A tryptophan in a loop of flavodoxin from Bifidobacteriaceae is the landmark of this binding site. The flavodoxin is the target, and the binder is an 84-residue minibinder. Every structure and outcome here comes from computational prediction, and nothing has been measured in a lab.

Target sequence: MKALVVYFTESGCTRRVAQTIAEATGATLHELKAAEPYTAADLDWRDPGSRVNREANDPTERQSVKLEDTSVPDWDSYNVVFIGAPVWWGVAAWPIDDFLTSNDFTGKKLAAFVTSSSSSFGNESDVKDMAKGAQWLGGKRFPSSASDSAIRSWLESLTL

Starting binder: MLTVKEIKERMPELSVLSDSFVESFFSGLFSEEKSLEFIEEAKKYKEENGITDNDPSSMKKVLFGAIIIFAKKHPDVEPIFDGQ

Structure prediction before any mutation:
Amino acid sequence: MKALVVYFTESGCTRRVAQTIAEATGATLHELKAAEPYTAADLDWRDPGSRVNREANDPTERQSVKLEDTSVPDWDSYNVVFIGAPVWWGVAAWPIDDFLTSNDFTGKKLAAFVTSSSSSFGNESDVKDMAKGAQWLGGKRFPSSASDSAIRSWLESLTL
Amino acid sequence: MLTVKEIKERMPELSVLSDSFVESFFSGLFSEEKSLEFIEEAKKYKEENGITDNDPSSMKKVLFGAIIIFAKKHPDVEPIFDGQ
């Protein structure tokens, strides 16, 4: 097994879960960066005019969100991929969509994880469908405070 | 806690949205009482803002607009957009 953890994070909650997965699996960590970084004002969900709310409300704006780089060094060498994001408005944060649609997952197993205090992973099937060719292992939601043991228990439940 | 079926029974216009999206959106409200109050806020928002279309885009606008108003009244409603 050669594993990769790809993740998008803004305040580090998703990164912490990604780090535990990498420690447990020996995976390489790879952070995704939006081509246009989100500012605090962009992430102010209480402001109806914020960038994140405009993107949530307009599918064209949401689909236009690009990553700085969708490539991964030695992509073909990884046979297990974990993808992580916070929950944004009920779905995995949509900057990861550019990664999912830009890469060929043929011959790879894929699991997804999201972080939120309570909101569930509302679009697992979309993530699965965007990752063309992947063998889907499943999705999981973790709180920001998830214990290392809870994360390791999820990993044990997967057919890696 | 309200099920997605119960939510959609109380606001049938939400039937245009997937069950998983509705479930995820309402799970961040933490309680049946808050969910019932939010449903009334969403109906009010739809009417007051003249949103007469019930397509998925319009209903997302209703939910997103209503939750911003609702959250100002309930400062403990933070989890819908956290875990960053």

That tryptophan is target Trp89, and at the start binder Phe25, Phe64, Ile67, Ile80 and Phe81 gather around it. The binder's third helix lies along the target loop from Ser118 to Gly122, its fifth helix reaches target Trp45, and its tail extends to target Thr9 and Thr14. Each trial makes one mutation in the reference, meaning the best binder so far.

## Trial 1: I80P

Q: What happens when Ile80, in the binder's tail, becomes proline?

A: The variant is predicted to bind far more tightly and becomes the reference. Pro80 keeps isoleucine's contact with target Trp89 and adds backbone-to-backbone hydrogen bonds with target Trp89 and Gly90, while binder Glu78 gains a hydrogen bond to target Ser117. Proline's ring restricts the backbone, which probably holds the tail in a shape suited to this pairing.

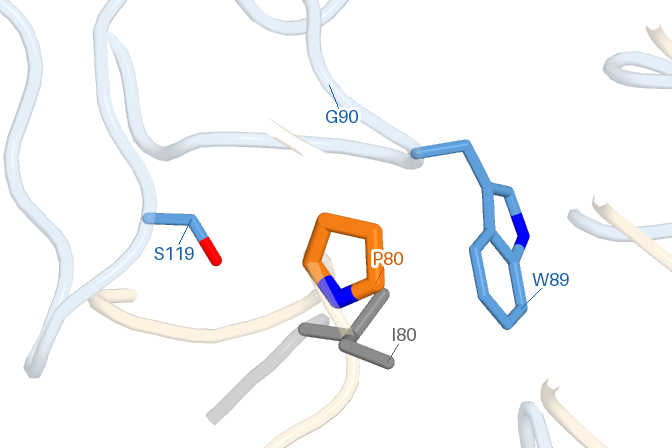
I80P, with the old side chain in gray, the new one in orange, and target Trp89, Gly90 and Ser119 in blue. The close-ups each come from a single predicted structure, whose polar contacts are dashed; some don't hold up in repeat predictions, and the text doesn't count them.

## Trial 2: E78S

Q: How does serine fare in place of Glu78, also in the binder's tail?

A: Predicted binding is far weaker, so Glu78 stays. The glutamate hydrogen-bonds to target Ser117 and Ser118, which the short serine hardly reaches. Neighbouring binder Pro79 also loses contact with target Trp89. That shift in the tail may matter, so the lost hydrogen bonds need not be the cause.

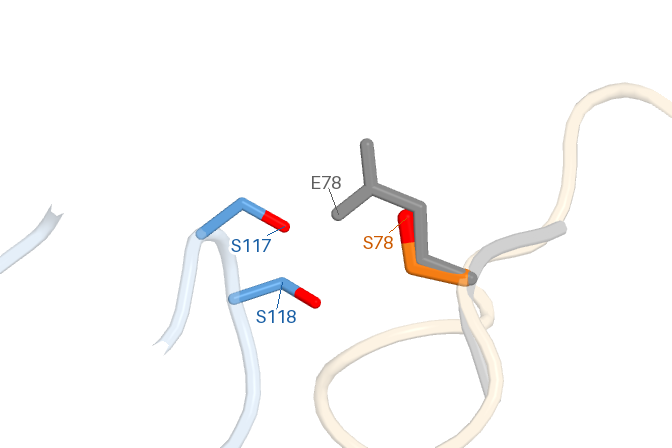
E78S beside target Ser117 and Ser118.

## Trial 3: S20A

Q: What does alanine do in place of Ser20, in the binder's third helix?

A: This design is predicted to bind more tightly, and Ala20 is carried forward. Serine's hydrogen bond to the backbone of target Gly122 disappears, but alanine still rests against that residue. No new contact explains the gain, though alanine's preference for helices may contribute.

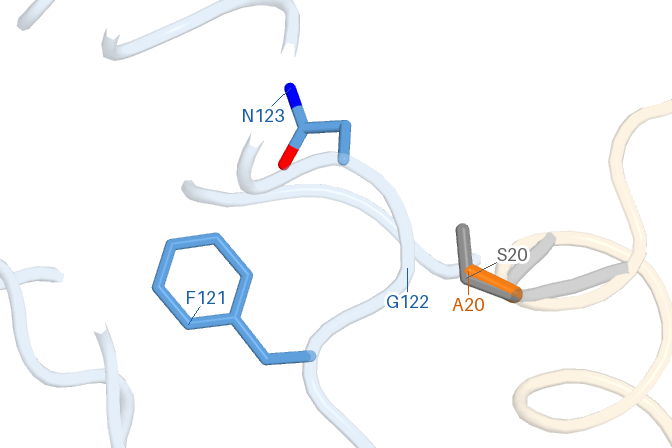
S20A with target Phe121, Gly122 and Asn123.

## Trial 4: I68R

Q: What if Ile68, in the binder's fifth helix, becomes arginine?

A: The mutant is predicted to bind far more weakly and is set aside. Isoleucine lies against target Trp45 and Trp89, whereas arginine meets target Arg46 and Pro48. Giving up hydrophobic contact with the rings, and bringing a positive charge near another arginine, are plausible costs.

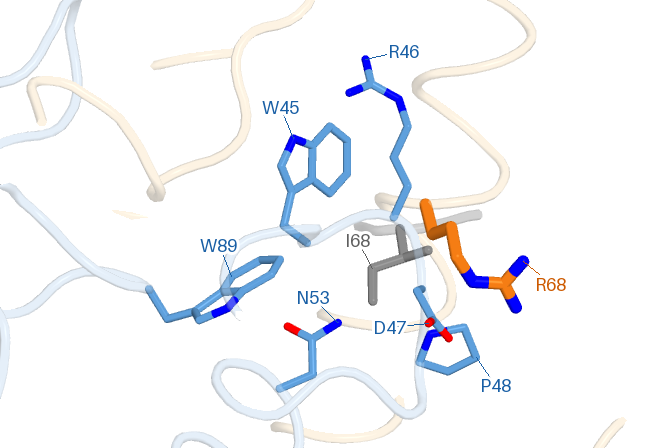
I68R among target Trp45, Arg46, Pro48 and Trp89.

## Trial 5: P80Y

Q: How does tyrosine compare with proline at binder position 80?

A: Much weaker binding is predicted, and the reference keeps Pro80. Tyrosine touches target Trp45 and Trp89, but the backbone hydrogen bonds with target Trp89 and Gly90 are gone. Backbone geometry appears to count for more here than added aromatic surface.

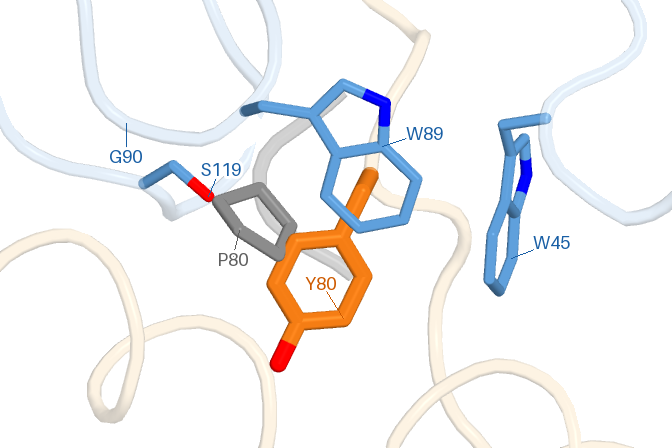
P80Y near target Trp45, Trp89 and Gly90.

## Trial 6: G83Y

Q: What follows when Gly83, near the binder's end, becomes tyrosine?

A: The binder is predicted to hold more weakly, so glycine remains. Its backbone hydrogen-bonds to target Thr14 and Thr115, whereas Tyr83 bonds through its backbone to target Ser11 and leans on target Leu43. Binder Gln84 also loses its hold on target Glu10. The large side chain seems to force the tail onto another path.

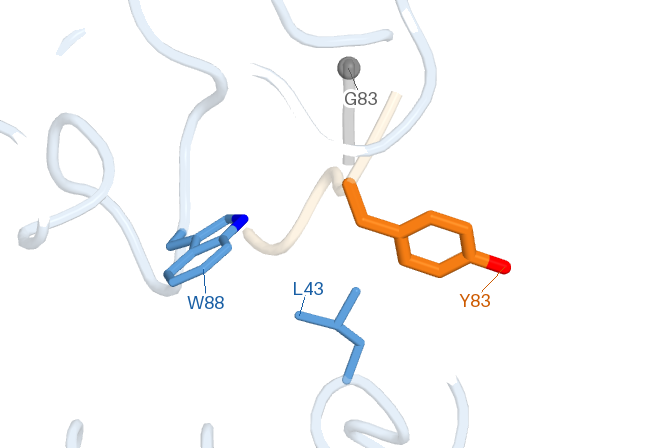
G83Y with target Leu43 and Trp88, the old binder overlaid on the new pose.

## Trial 7: E78I

Q: What is the effect of isoleucine in place of binder Glu78?

A: Predicted binding is about the same, and the reference stands. Like serine, isoleucine loses the hydrogen bonds to target Ser117 and Ser118, so these look dispensable. This time binder Pro79 keeps its contact with target Trp89, which may account for the difference.

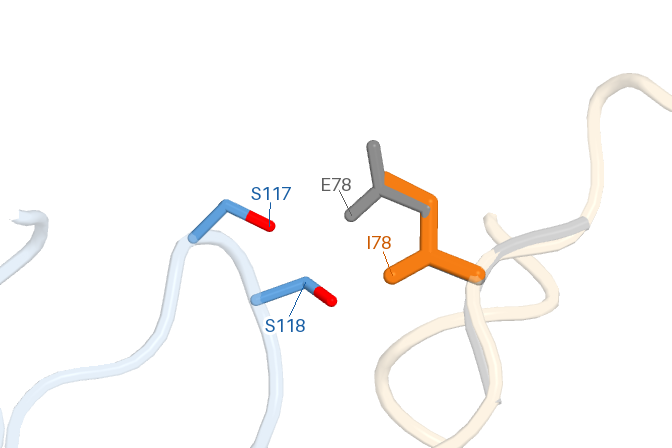
E78I next to target Ser117 and Ser118.

## Trial 8: E23V

Q: How does the binder respond to valine at Glu23, in its third helix?

A: It is predicted to bind more weakly, and the mutation is dropped. Either side chain only grazes target Ser120, so direct contacts explain little. Binder Ser24 and Ser27 rearrange their hydrogen bonds along that target loop, perhaps because valine, a poorer helix former, disturbs the helix.

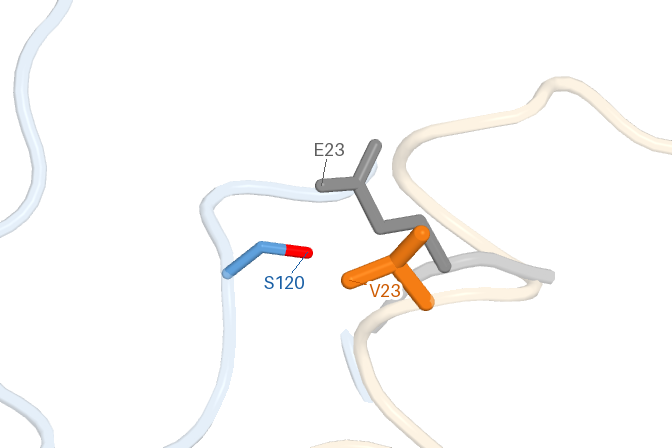
E23V beside target Ser120.

## Trial 9: I68V

Q: What happens when binder Ile68 is shortened to valine?

A: Weaker binding is predicted, so Ile68 is retained. Valine still meets target Trp89 and now touches target Arg46, but it loses target Trp45. Isoleucine's extra carbon may be what lets it span both tryptophans.

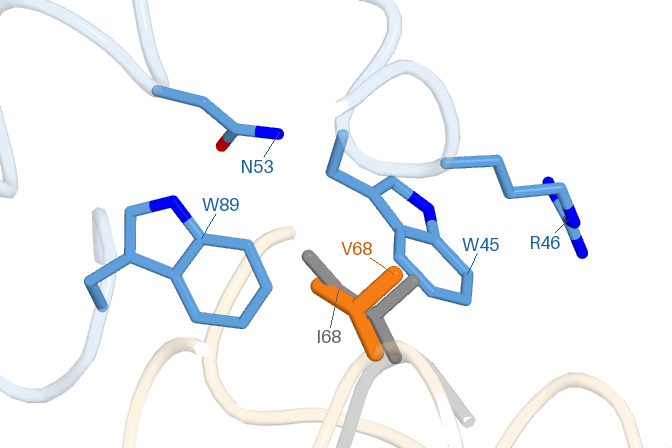
I68V with target Trp45, Arg46, Asn53 and Trp89.

## Trial 10: F64I

Q: What does isoleucine do in place of Phe64, in the binder's fifth helix?

A: The variant is predicted to bind more tightly, and Ile64 joins Pro80 and Ala20 in the reference. Phenylalanine contacts target Ala56, Asn57 and Trp89, while isoleucine keeps only Trp89. The smaller side chain may fit more comfortably beside the ring, although the contacts alone do not explain the gain.

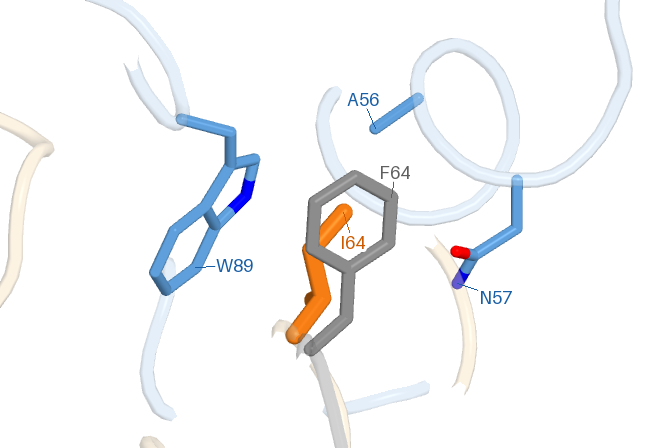
F64I facing target Ala56, Asn57 and Trp89.

## Trial 11: I67V

Q: What if binder Ile67, a turn along the same helix, becomes valine?

A: The prediction is essentially unchanged, and Ile67 stays. Both side chains sit against target Trp89. Unlike at binder position 68, shortening costs no contact, which probably explains the tolerance.

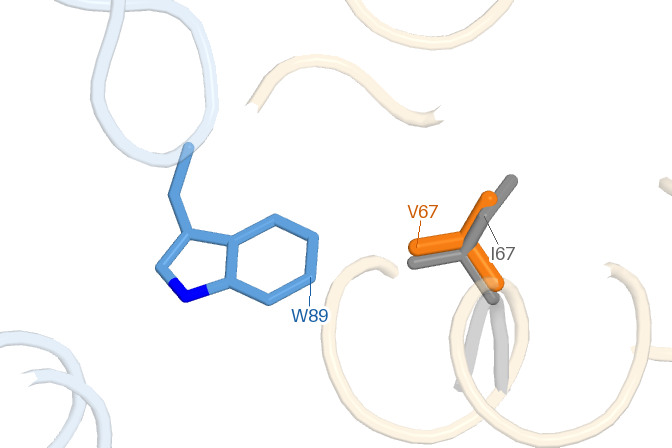
I67V against target Trp89.

## Trial 12: F21M

Q: How does methionine fare in place of Phe21, in the binder's third helix?

A: This mutant is predicted to bind more weakly and is not kept. Phe21 rests on target Val91 and pairs its backbone with that of target Gly122, whereas methionine only brushes them. Binder Lys60 gains contact with target Trp89, but this apparently does not make up for the rigid ring.

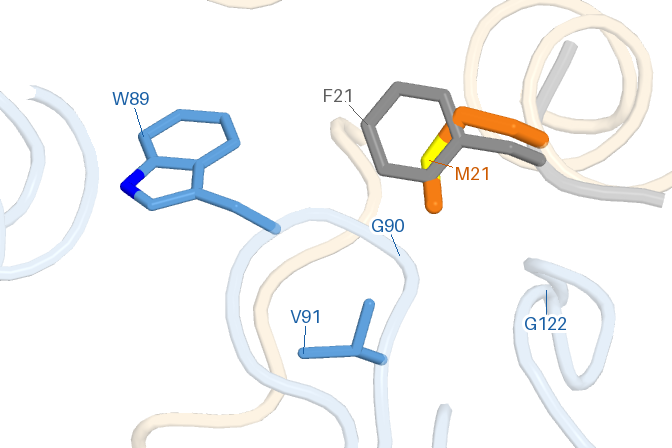
F21M near target Trp89, Gly90, Val91 and Gly122.

## Trial 13: E78V

Q: What comes of replacing binder Glu78 with valine?

A: It is predicted to bind about as tightly as the reference, which keeps Glu78. The hydrogen bonds to target Ser117 and Ser118 vanish again, while binder Pro79 stays against target Trp89. Branched valine and isoleucine may preserve the tail's shape better than serine does.

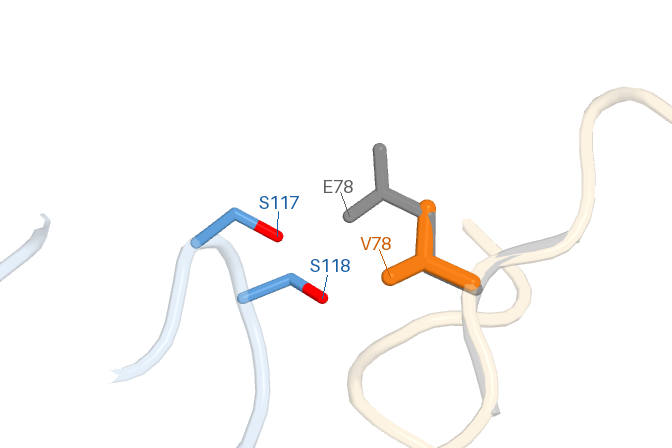
E78V alongside target Ser117 and Ser118.

## Trial 14: S27E

Q: What happens when Ser27, in the binder's third helix, becomes glutamate?

A: Computed binding stays level, so the reference is unchanged. Both residues hydrogen-bond to the backbone and side chain of target Ser120, and glutamate also lies against it. Binder Phe21 and Ser24 lose backbone hydrogen bonds to the same loop, possibly offsetting any benefit.

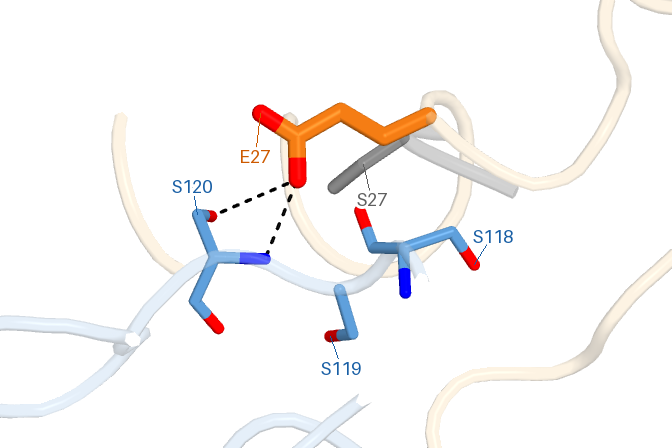
S27E with target Ser118, Ser119 and Ser120.

## Trial 15: F21V

Q: How does valine compare with phenylalanine at binder position 21?

A: With valine the design is predicted to bind more weakly, and Phe21 remains. Val21 touches target Gly122 but loses the backbone hydrogen bond to it, along with the contact with target Val91. As with methionine, the result suggests that the aromatic ring helps seat this helix.

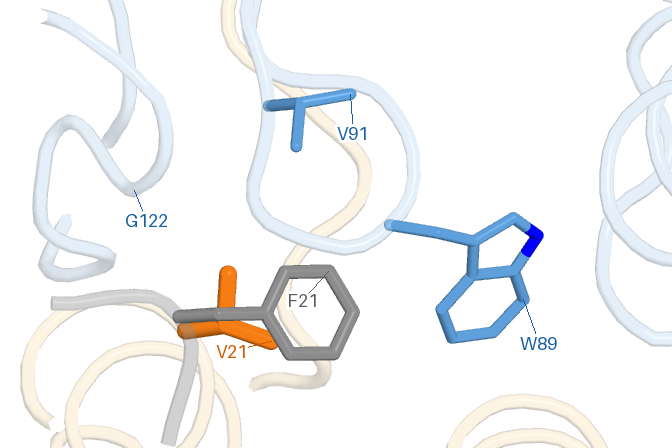
F21V among target Trp89, Val91 and Gly122.

## Trial 16: A20Y

Q: What is the effect of tyrosine in place of binder Ala20?

A: Predicted binding weakens, so alanine stays. Tyrosine keeps the contact with target Gly122 and bonds through its backbone to target Ser120. However, binder Ser24 and Ser27 lose their hydrogen bonds to that serine's backbone, and Ser24 leaves target Gly90. The added bulk probably nudges the helix.

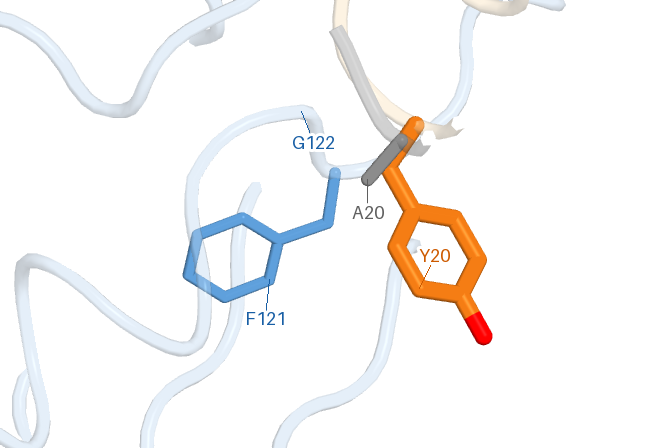
A20Y beside target Phe121 and Gly122.

## Trial 17: G83F

Q: What if binder Gly83 becomes phenylalanine?

A: The variant is predicted to bind far more weakly, and Gly83 is kept. As with tyrosine, backbone hydrogen bonds to target Thr14 and Thr115 give way to bonding with target Ser11 and contact with target Leu43. Binder Gln84 again parts from target Glu10. There seems to be no room for a ring, though the contacts do not clearly show why phenylalanine costs more.

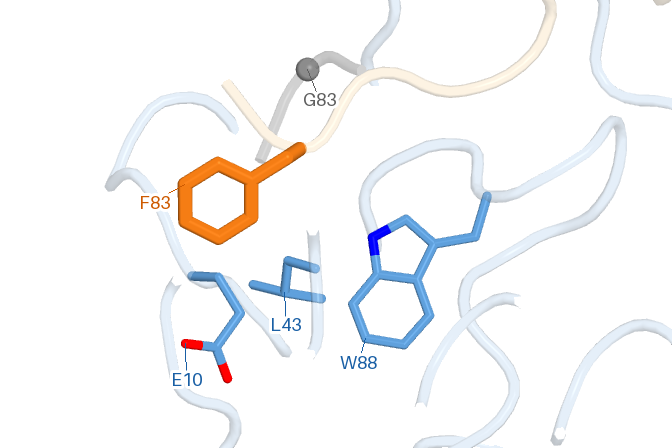
G83F with target Glu10, Leu43 and Trp88, the old binder overlaid on the new pose.

## Trial 18: I68W

Q: How does tryptophan fare in place of binder Ile68?

A: Far weaker binding is predicted, and the reference stands. In the current reference, Ile68 touches target Trp45, Arg46 and Trp89. Tryptophan hydrogen-bonds to the backbones of target Trp45 and Arg46 and reaches target Pro48, but loses Trp89. Like arginine, it appears too large to settle between the target's rings.

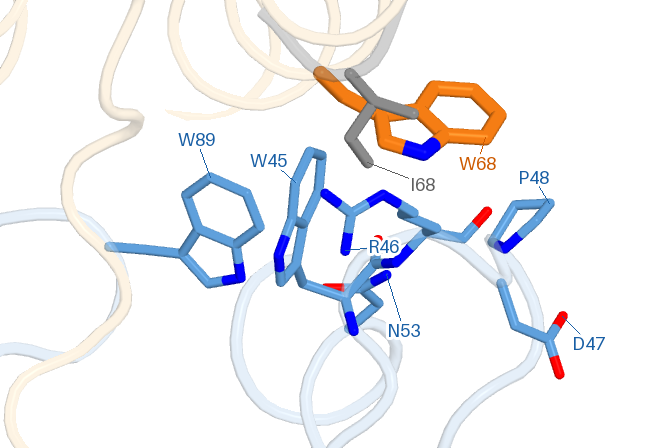
I68W among target Trp45, Arg46, Pro48 and Trp89.

## The final design

The best design overall carries S20A, F64I and I80P, and is predicted to bind far more tightly than the start, with a confidently modelled interface.

Final binder: MLTVKEIKERMPELSVLSDAFVESFFSGLFSEEKSLEFIEEAKKYKEENGITDNDPSSMKKVLIGAIIIFAKKHPDVEPPFDGQ

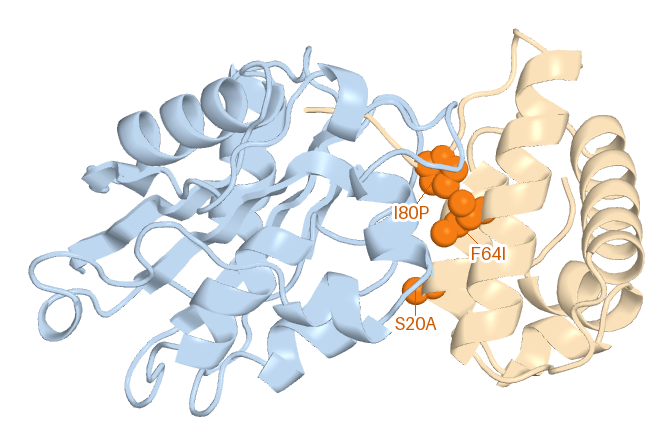
The whole final complex, with the target in pale blue, the binder in pale orange, and the side chains changed by S20A, F64I and I80P as orange spheres.

## What this target wants

The predictions favor a hydrophobic collar around target Trp89, formed by binder Phe25, Ile64, Ile67, Ile68, Pro79, Pro80 and Phe81. Isoleucine is preferred to phenylalanine at binder position 64, while 67 accepts isoleucine or valine. Position 68 does best with isoleucine spanning target Trp45 and Trp89, since predicted binding falls with valine and falls sharply with arginine or tryptophan.

In the binder's tail, the predictions favor backbone fit: proline at 80 to pair with target Trp89 and Gly90, and glycine at 83 to reach target Thr14 and Thr115. Aromatic replacements are best avoided at both. Binder Asp82 and Gln84 supply further hydrogen bonds, though neither is varied here. Position 78 accepts glutamate, isoleucine or valine, but serine is disfavored.

Along the binder's third helix, the predictions favor a small alanine at 20, phenylalanine at 21 against target Val91, glutamate over valine at 23, and serine or glutamate at 27 to hydrogen-bond with target Ser120. Across the site, they disfavor bulky side chains that win new contacts at the expense of the existing fit.